Reading a Three-Helix Minibinder Against the Chloroplast ATP Synthase Epsilon Chain

Our target is the epsilon chain of chloroplast ATP synthase, from Streptophyta, a subunit of the enzyme's rotating central stalk. Everything I say about structure or binding here comes from computation; none of it has been measured in a laboratory.

The target sequence: MSFQVRIIAPNGIIWDSEAEEIILSTNTGKIGVLTNHTSLLTGLDIGTIRIRALNNQWNTLALMSGFAVIKDNVATIIVSEAENGANIKSEEAQTQLEEAKSYFNTAKGTKNEVEANLAVKRAETRLKASQNL

The starting design, a 73-residue minibinder: DKEEEKDSKFIQEYIKEQLKIAKEHLKKGNLDEARKALDEKFKKYSKKIKSEQFKAQLKFLKKIFKKVLEELQ

The starting design lays two of its helices, the first and the third, against a largely nonpolar patch of target strands and loops. From helix 1, the binder's I11 touches target P10, Q12 touches S80, and I15 reaches F67, I78 and S80. Further along, Q18 and L19 meet F67, and L19, A22, K23 and L26 gather over L41. From helix 3, Q57 and L61 rest on P10, F60 covers I8 and G12, I64 meets I8, F65 meets F67, and V68 and L72 lie on V69. L72 also makes a backbone hydrogen bond to the target's K71. We change this binder step by step, always working from the best design so far, the incumbent.

We begin on helix 3 with the mutation Q57N. Computed binding goes up, so this design becomes the incumbent. Before the change, binder Q57 rests against target P10, and afterwards N57 does the same. Asparagine keeps the amide and is one carbon shorter, so the chemistry at this edge barely changes. The contacts don't tell us where the gain comes from.

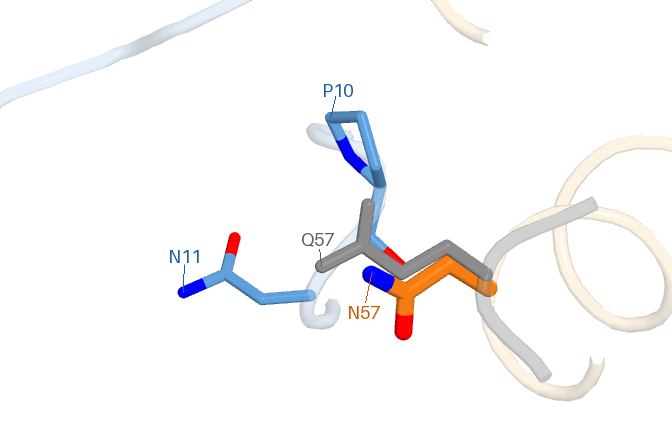
Q57N beside target residues P10 and N11, with the old side chain in gray, the new one in orange and the target in blue. The close-ups each come from a single predicted structure, whose polar contacts are dashed; the text goes by what most predictions agree on, which may be fewer bonds.

Next comes F65Y, also on helix 3. This design is predicted to bind far worse, and the incumbent stays. Binder F65 sits on target F67, one aromatic ring against another, and Y65 keeps that contact. What tyrosine adds is a hydroxyl group, and a likely reason for the drop is the cost of placing that polar group in nonpolar surroundings without a new hydrogen bond to pay for it.

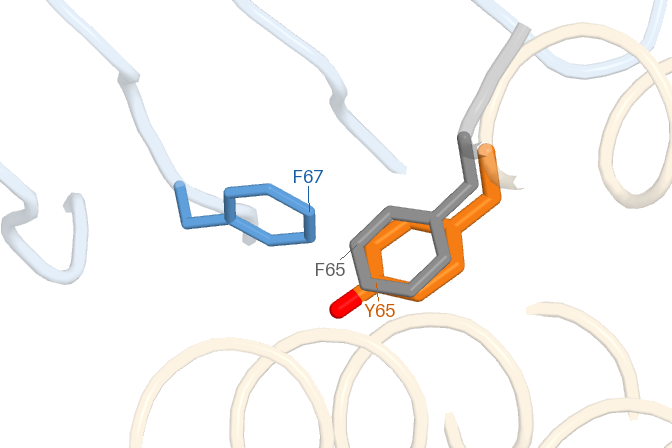
F65Y at target residue F67.

On helix 1 we try A22W. It is a much poorer predicted binder, and we keep the incumbent. The small A22 touches target L41; the large W22 leaves L41 and lies on F67 and V69 instead. Nearby, binder F65 picks up I78 while I15 loses it. My inference is that the indole is too bulky for this spot and disturbs its neighbors, so new contacts don't mean a better fit.

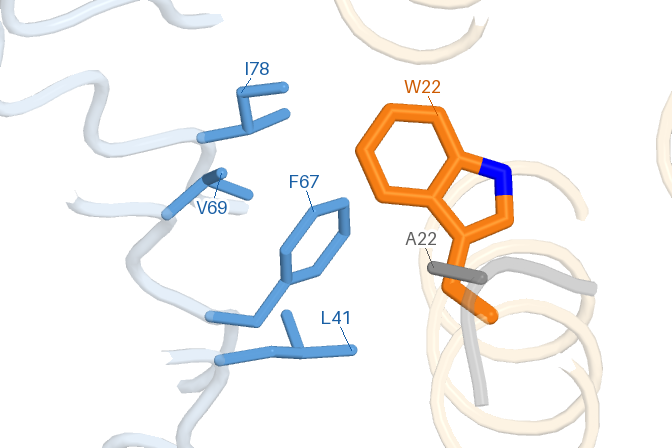
A22W among target residues L41, F67, V69 and I78.

The next design carries two mutations on helix 1, I11F/L19N. Computed binding goes down sharply, and the incumbent is unchanged. In the incumbent, I11 covers target P10 and L19 covers L41 and F67. For the double mutant the model gives no pose we can trust, so we can't read new contacts. Placing a polar amide over L41 and F67 could plausibly hurt, but the two changes arrive together and this design can't separate them.

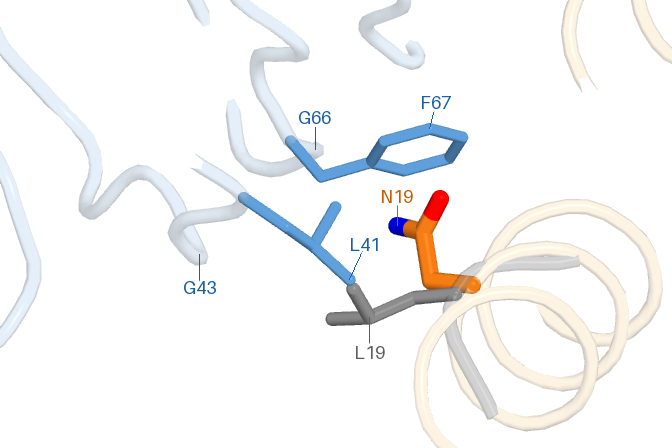
L19N, laid onto the earlier design's pose, near target residues L41, G43, G66 and F67.

Back on helix 3, we look at F60E. The prediction is far worse binding, and the incumbent holds. F60 covers target I8 and G12 with its ring, whereas E60 keeps no steady contact with the target at all. The simplest reading is that a charged side chain has little to gain from a nonpolar surface like I8, so the contact is lost and nothing replaces it.

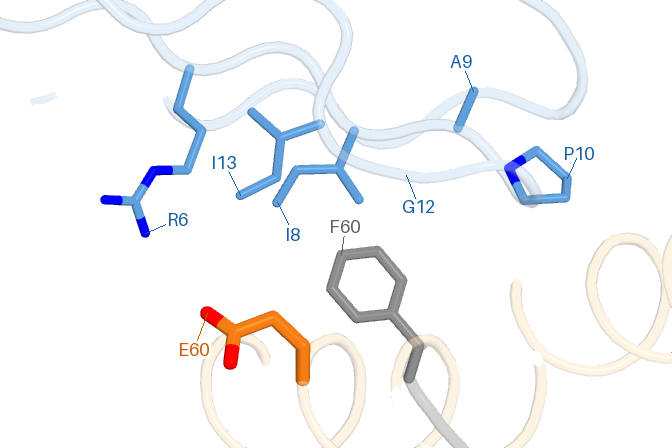
F60E near target residues R6, I8, A9, P10, G12 and I13.

One turn along the same helix sits L61, and the mutation is L61P. This is a far poorer predicted binder, so the incumbent remains. L61 normally rests on target P10. With proline there, the modelled complex no longer settles into a reliable arrangement. Proline is a well-known helix breaker, and damage to helix 3 itself is a reasonable suspicion.

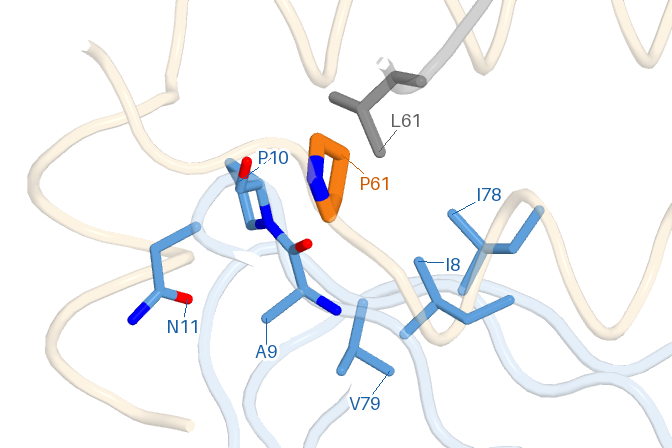
L61P, laid onto the earlier design's pose, near target residues I8, A9, P10, N11, I78 and V79.

Now a conservative swap on helix 1, I15L. Predicted binding is about the same, and the incumbent is kept. I15 touches target F67, I78, V79 and S80; L15 holds on to V79 and S80 only, while binder I64 picks up I78. Leucine and isoleucine are equally greasy and equal in size, which probably explains why the site tolerates the exchange.

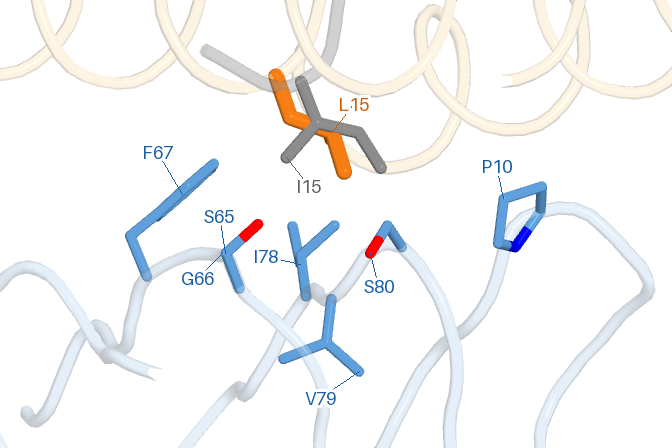
I15L among target residues P10, S65, G66, F67, I78, V79 and S80.

At the same position we then test I15R. Computed binding falls a long way, and the incumbent stays in place. Yet R15 finds partners: its side chain hydrogen-bonds to the backbone of target L44 and G66 and forms a salt bridge with D45. To do so, the whole pose shifts. Binder I11 loses P10, Q12 loses S80 and L26 loses L41, while L19 gains T42 and F60 gains P10 and S80. It seems the new polar contacts don't repay the nonpolar packing given up.

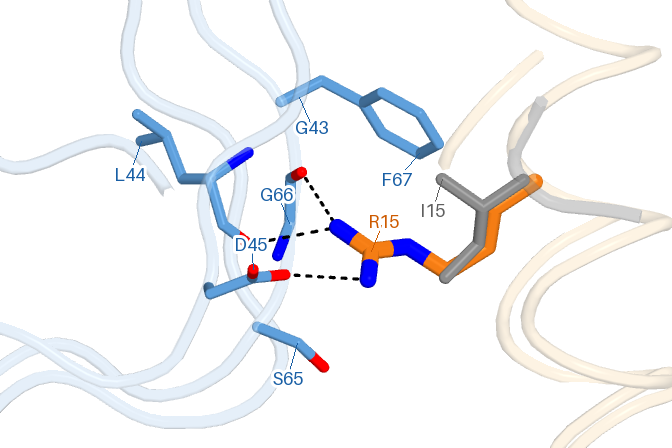
I15R in its new pose, with the old binder laid onto it, near target residues G43, L44, D45, S65, G66 and F67.

Four residues on, the mutation is L19D. The design is predicted to bind much worse, and we retain the incumbent. L19 lies across target L41 and F67, both nonpolar. With D19 the model offers no dependable pose, so its contacts stay unknown. A negative charge facing those two side chains is a poor chemical match, which fits the result.

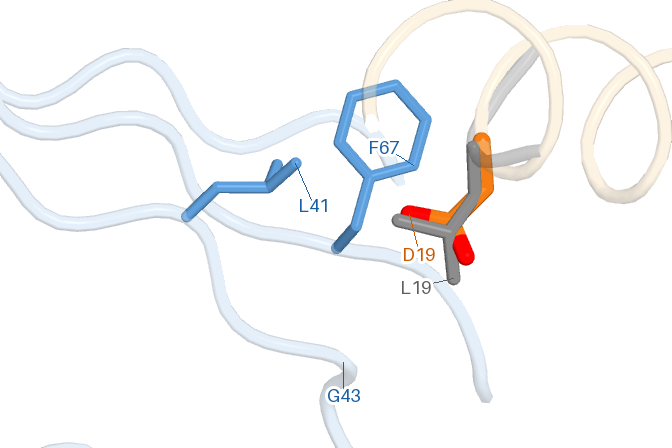
L19D, laid onto the earlier design's pose, near target residues L41, G43 and F67.

We return to position 61 with L61V. It proves a far poorer predicted binder, and the incumbent carries on. Valine is nonpolar, as leucine is, but smaller by one carbon. Even so, the contact with target P10 can no longer be read, because the predicted pose is unreliable. Greasiness alone doesn't appear to be enough here; the length of leucine may matter too.

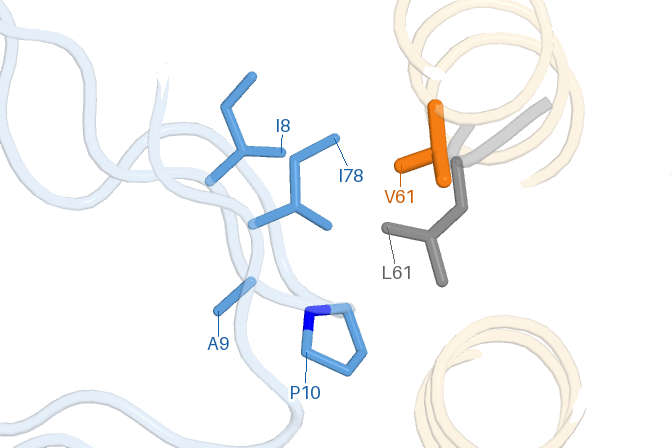
L61V near target residues I8, A9, P10 and I78.

Another pair on helix 3 follows, L61M/F65G. Computed binding drops heavily, and the incumbent survives. M61 moves from target P10 to I78, and I64 reaches I78 as well. G65, with no side chain to offer, has no steady contact where F65 met F67, and A22 on helix 1 lets go of L41. The missing aromatic ring is a natural suspect, but with both positions changed at once the blame can't be assigned.

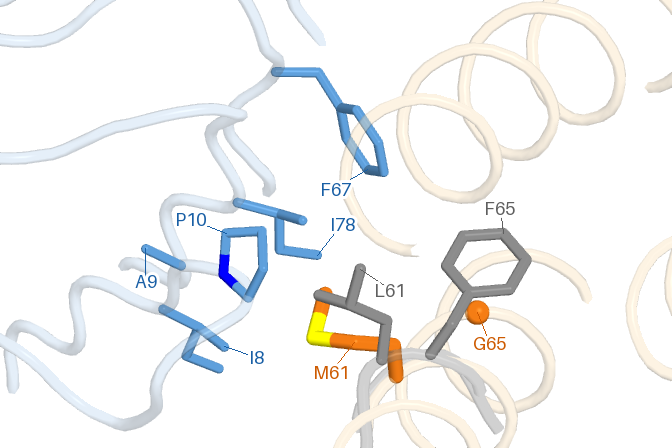
L61M/F65G among target residues I8, A9, P10, F67 and I78.

Near the end of helix 3 we make the mutation E71Q. Predicted binding improves, and this design becomes the new incumbent. The binder's E71 makes only marginal contact with target K71 and T76. Q71 rests on target K71, its side chain hydrogen-bonds to the backbone of K71 and V74, and its own backbone hydrogen-bonds to K71. Binder I64 also gains I78. A neutral amide can both donate and accept hydrogen bonds, which probably suits this polar edge better than a carboxylate.

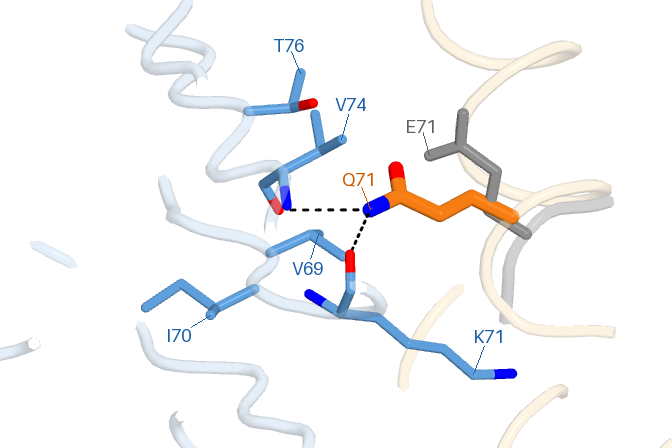
E71Q near target residues V69, I70, K71, V74 and T76.

On helix 1 we now try L26I. The design is predicted to bind far worse, so the incumbent stands. Both the old leucine and the new isoleucine touch target L41, and the only listed loss is remote, binder V68 letting go of T76. The two side chains have the same size and polarity and differ only in branching. These contacts don't account for so large a drop.

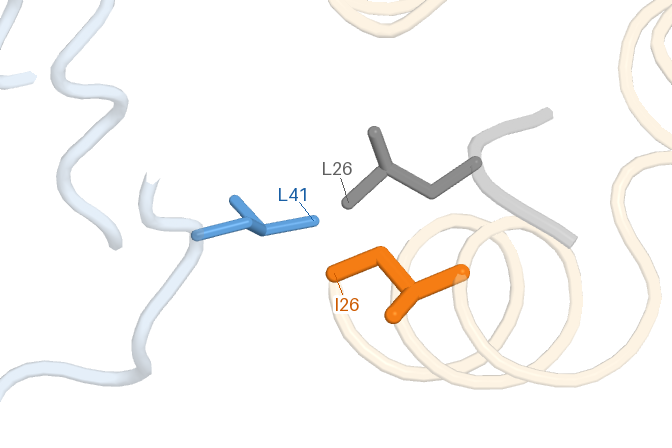
L26I at target residue L41.

Position 15 comes up again, this time as I15T. Computed binding goes down by a large margin, and we stay with the incumbent. I15 touches target F67, I78 and S80; T15 has no steady contact. Along helix 1, Q18 loses F67, and L19 and A22 lose L41. On helix 3, F60 gains I13 and Q71 gains V69. Threonine is smaller and more polar, so it likely fills this nonpolar site poorly.

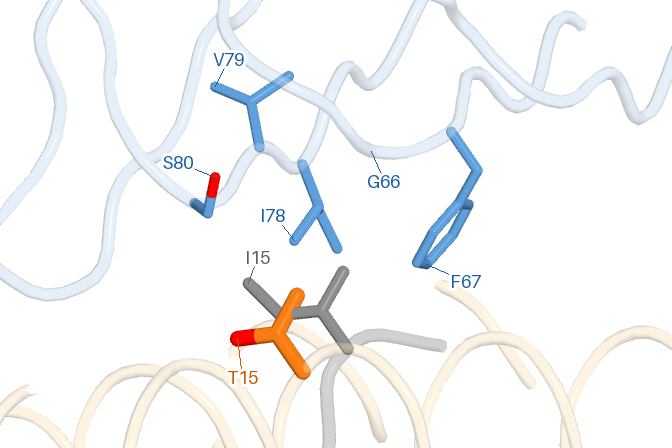
I15T among target residues G66, F67, I78, V79 and S80.

Then F60I, on helix 3. This is a much poorer predicted binder, and the incumbent is not replaced. F60 covers target I8 and G12, but I60 makes no steady contact, and its neighbor I64 loses I78. Isoleucine is nonpolar, so polarity isn't the problem this time. More likely, the site needs the reach and breadth of an aromatic ring.

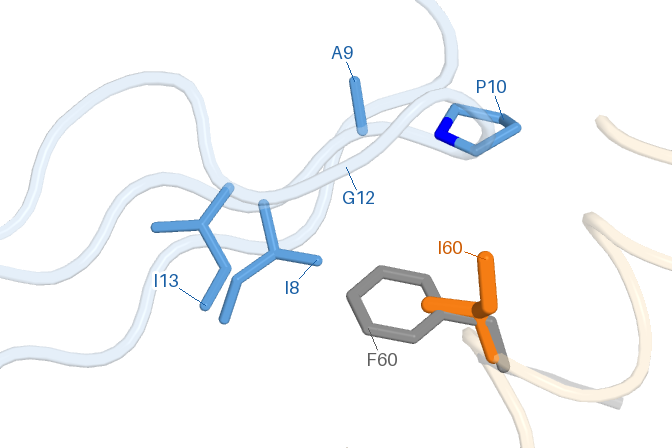
F60I near target residues I8, A9, P10, G12 and I13.

Two mutations on helix 1 come together next, Q12R/L19Y. The prediction is better binding, and the pair is carried forward as the new incumbent. R12 touches target S80 just as Q12 does. Y19 keeps L41 and F67, adds T42 and G43, and its side chain hydrogen-bonds to the backbone of G43. Tyrosine offers both a ring for the nonpolar residues and a hydroxyl for the backbone. The new contacts all belong to Y19, but no design here tests either mutation alone, so the credit stays shared.

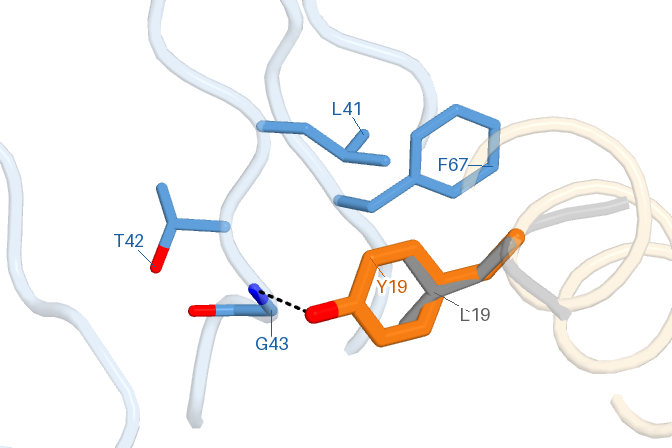
L19Y near target residues L41, T42, G43 and F67.

At position 22 we try A22G. Predicted binding is essentially level, and the incumbent is kept. A22 touches target L41, and G22, lacking the methyl group, scarcely does. Far away on helix 3, the side chain of Q71 loses its hydrogen bonds to target K71, V74 and T76. The level result suggests that alanine's small contact contributes little, though the contacts alone would have led us to expect some loss.

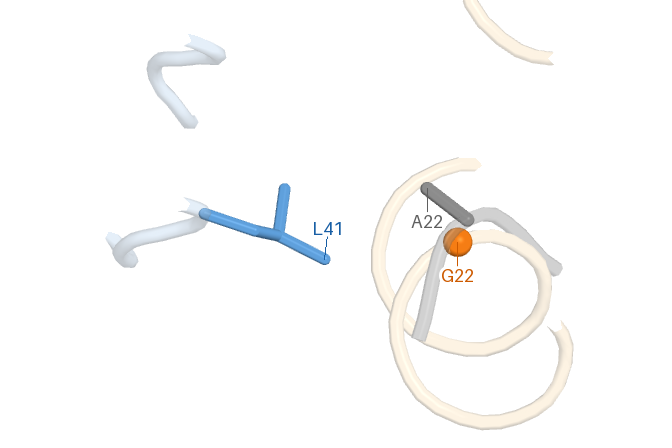
A22G at target residue L41.

Finally, position 61 once more, with L61K. The design is predicted to bind far worse, and the incumbent keeps its place. L61 rests on target P10, while for K61 the model finds no pose worth reading. Lysine is long enough but carries a positive charge, and a nonpolar contact is a poor home for it.

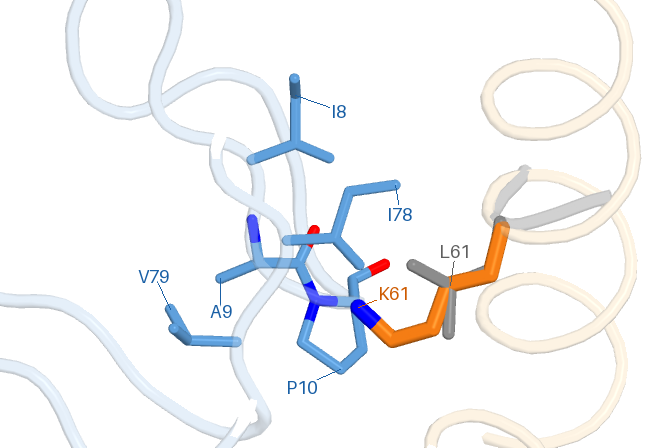
L61K, laid onto the earlier design's pose, near target residues I8, A9, P10, I78 and V79.

So the best design is the one with Q57N, E71Q and Q12R/L19Y together, and it is a far better predicted binder than the starting design.

The final design: DKEEEKDSKFIREYIKEQYKIAKEHLKKGNLDEARKALDEKFKKYSKKIKSEQFKANLKFLKKIFKKVLEQLQ

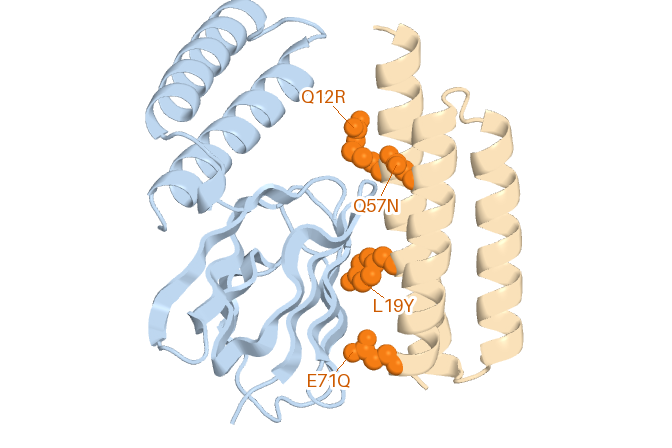
The whole final complex, with the target in pale blue, the binder in pale orange and the side chains that differ from the start as orange spheres.

What does this target want from a binder? The predictions favor a nonpolar core spread over two helices. On helix 3, position 60 calls for phenylalanine over I8 and G12, since both glutamate and isoleucine fail. Position 61 calls for leucine against P10: proline, valine and lysine all fail, and methionine fails alongside F65G. Position 65 favors phenylalanine on F67, without tyrosine's hydroxyl.

On helix 1, position 15 wants a bulky aliphatic side chain, isoleucine or leucine, and not threonine or arginine. Position 22 should stay small, as alanine or glycine, never tryptophan. Position 26 prefers leucine to isoleucine, for reasons the contacts don't show. At position 19, over L41 and F67, aspartate is to be avoided, and asparagine is doubtful, having failed only together with I11F. Tyrosine looks promising there, though it was tested only with Q12R.

Polar side chains are favored at the edges: glutamine at 71, where it reaches the target's backbone, and asparagine at 57, beside P10. The broad lesson is to keep charge out of the nonpolar center, match size as well as greasiness, and not count contacts as proof, because I15R and A22W both gain new ones and are still predicted to bind far worse.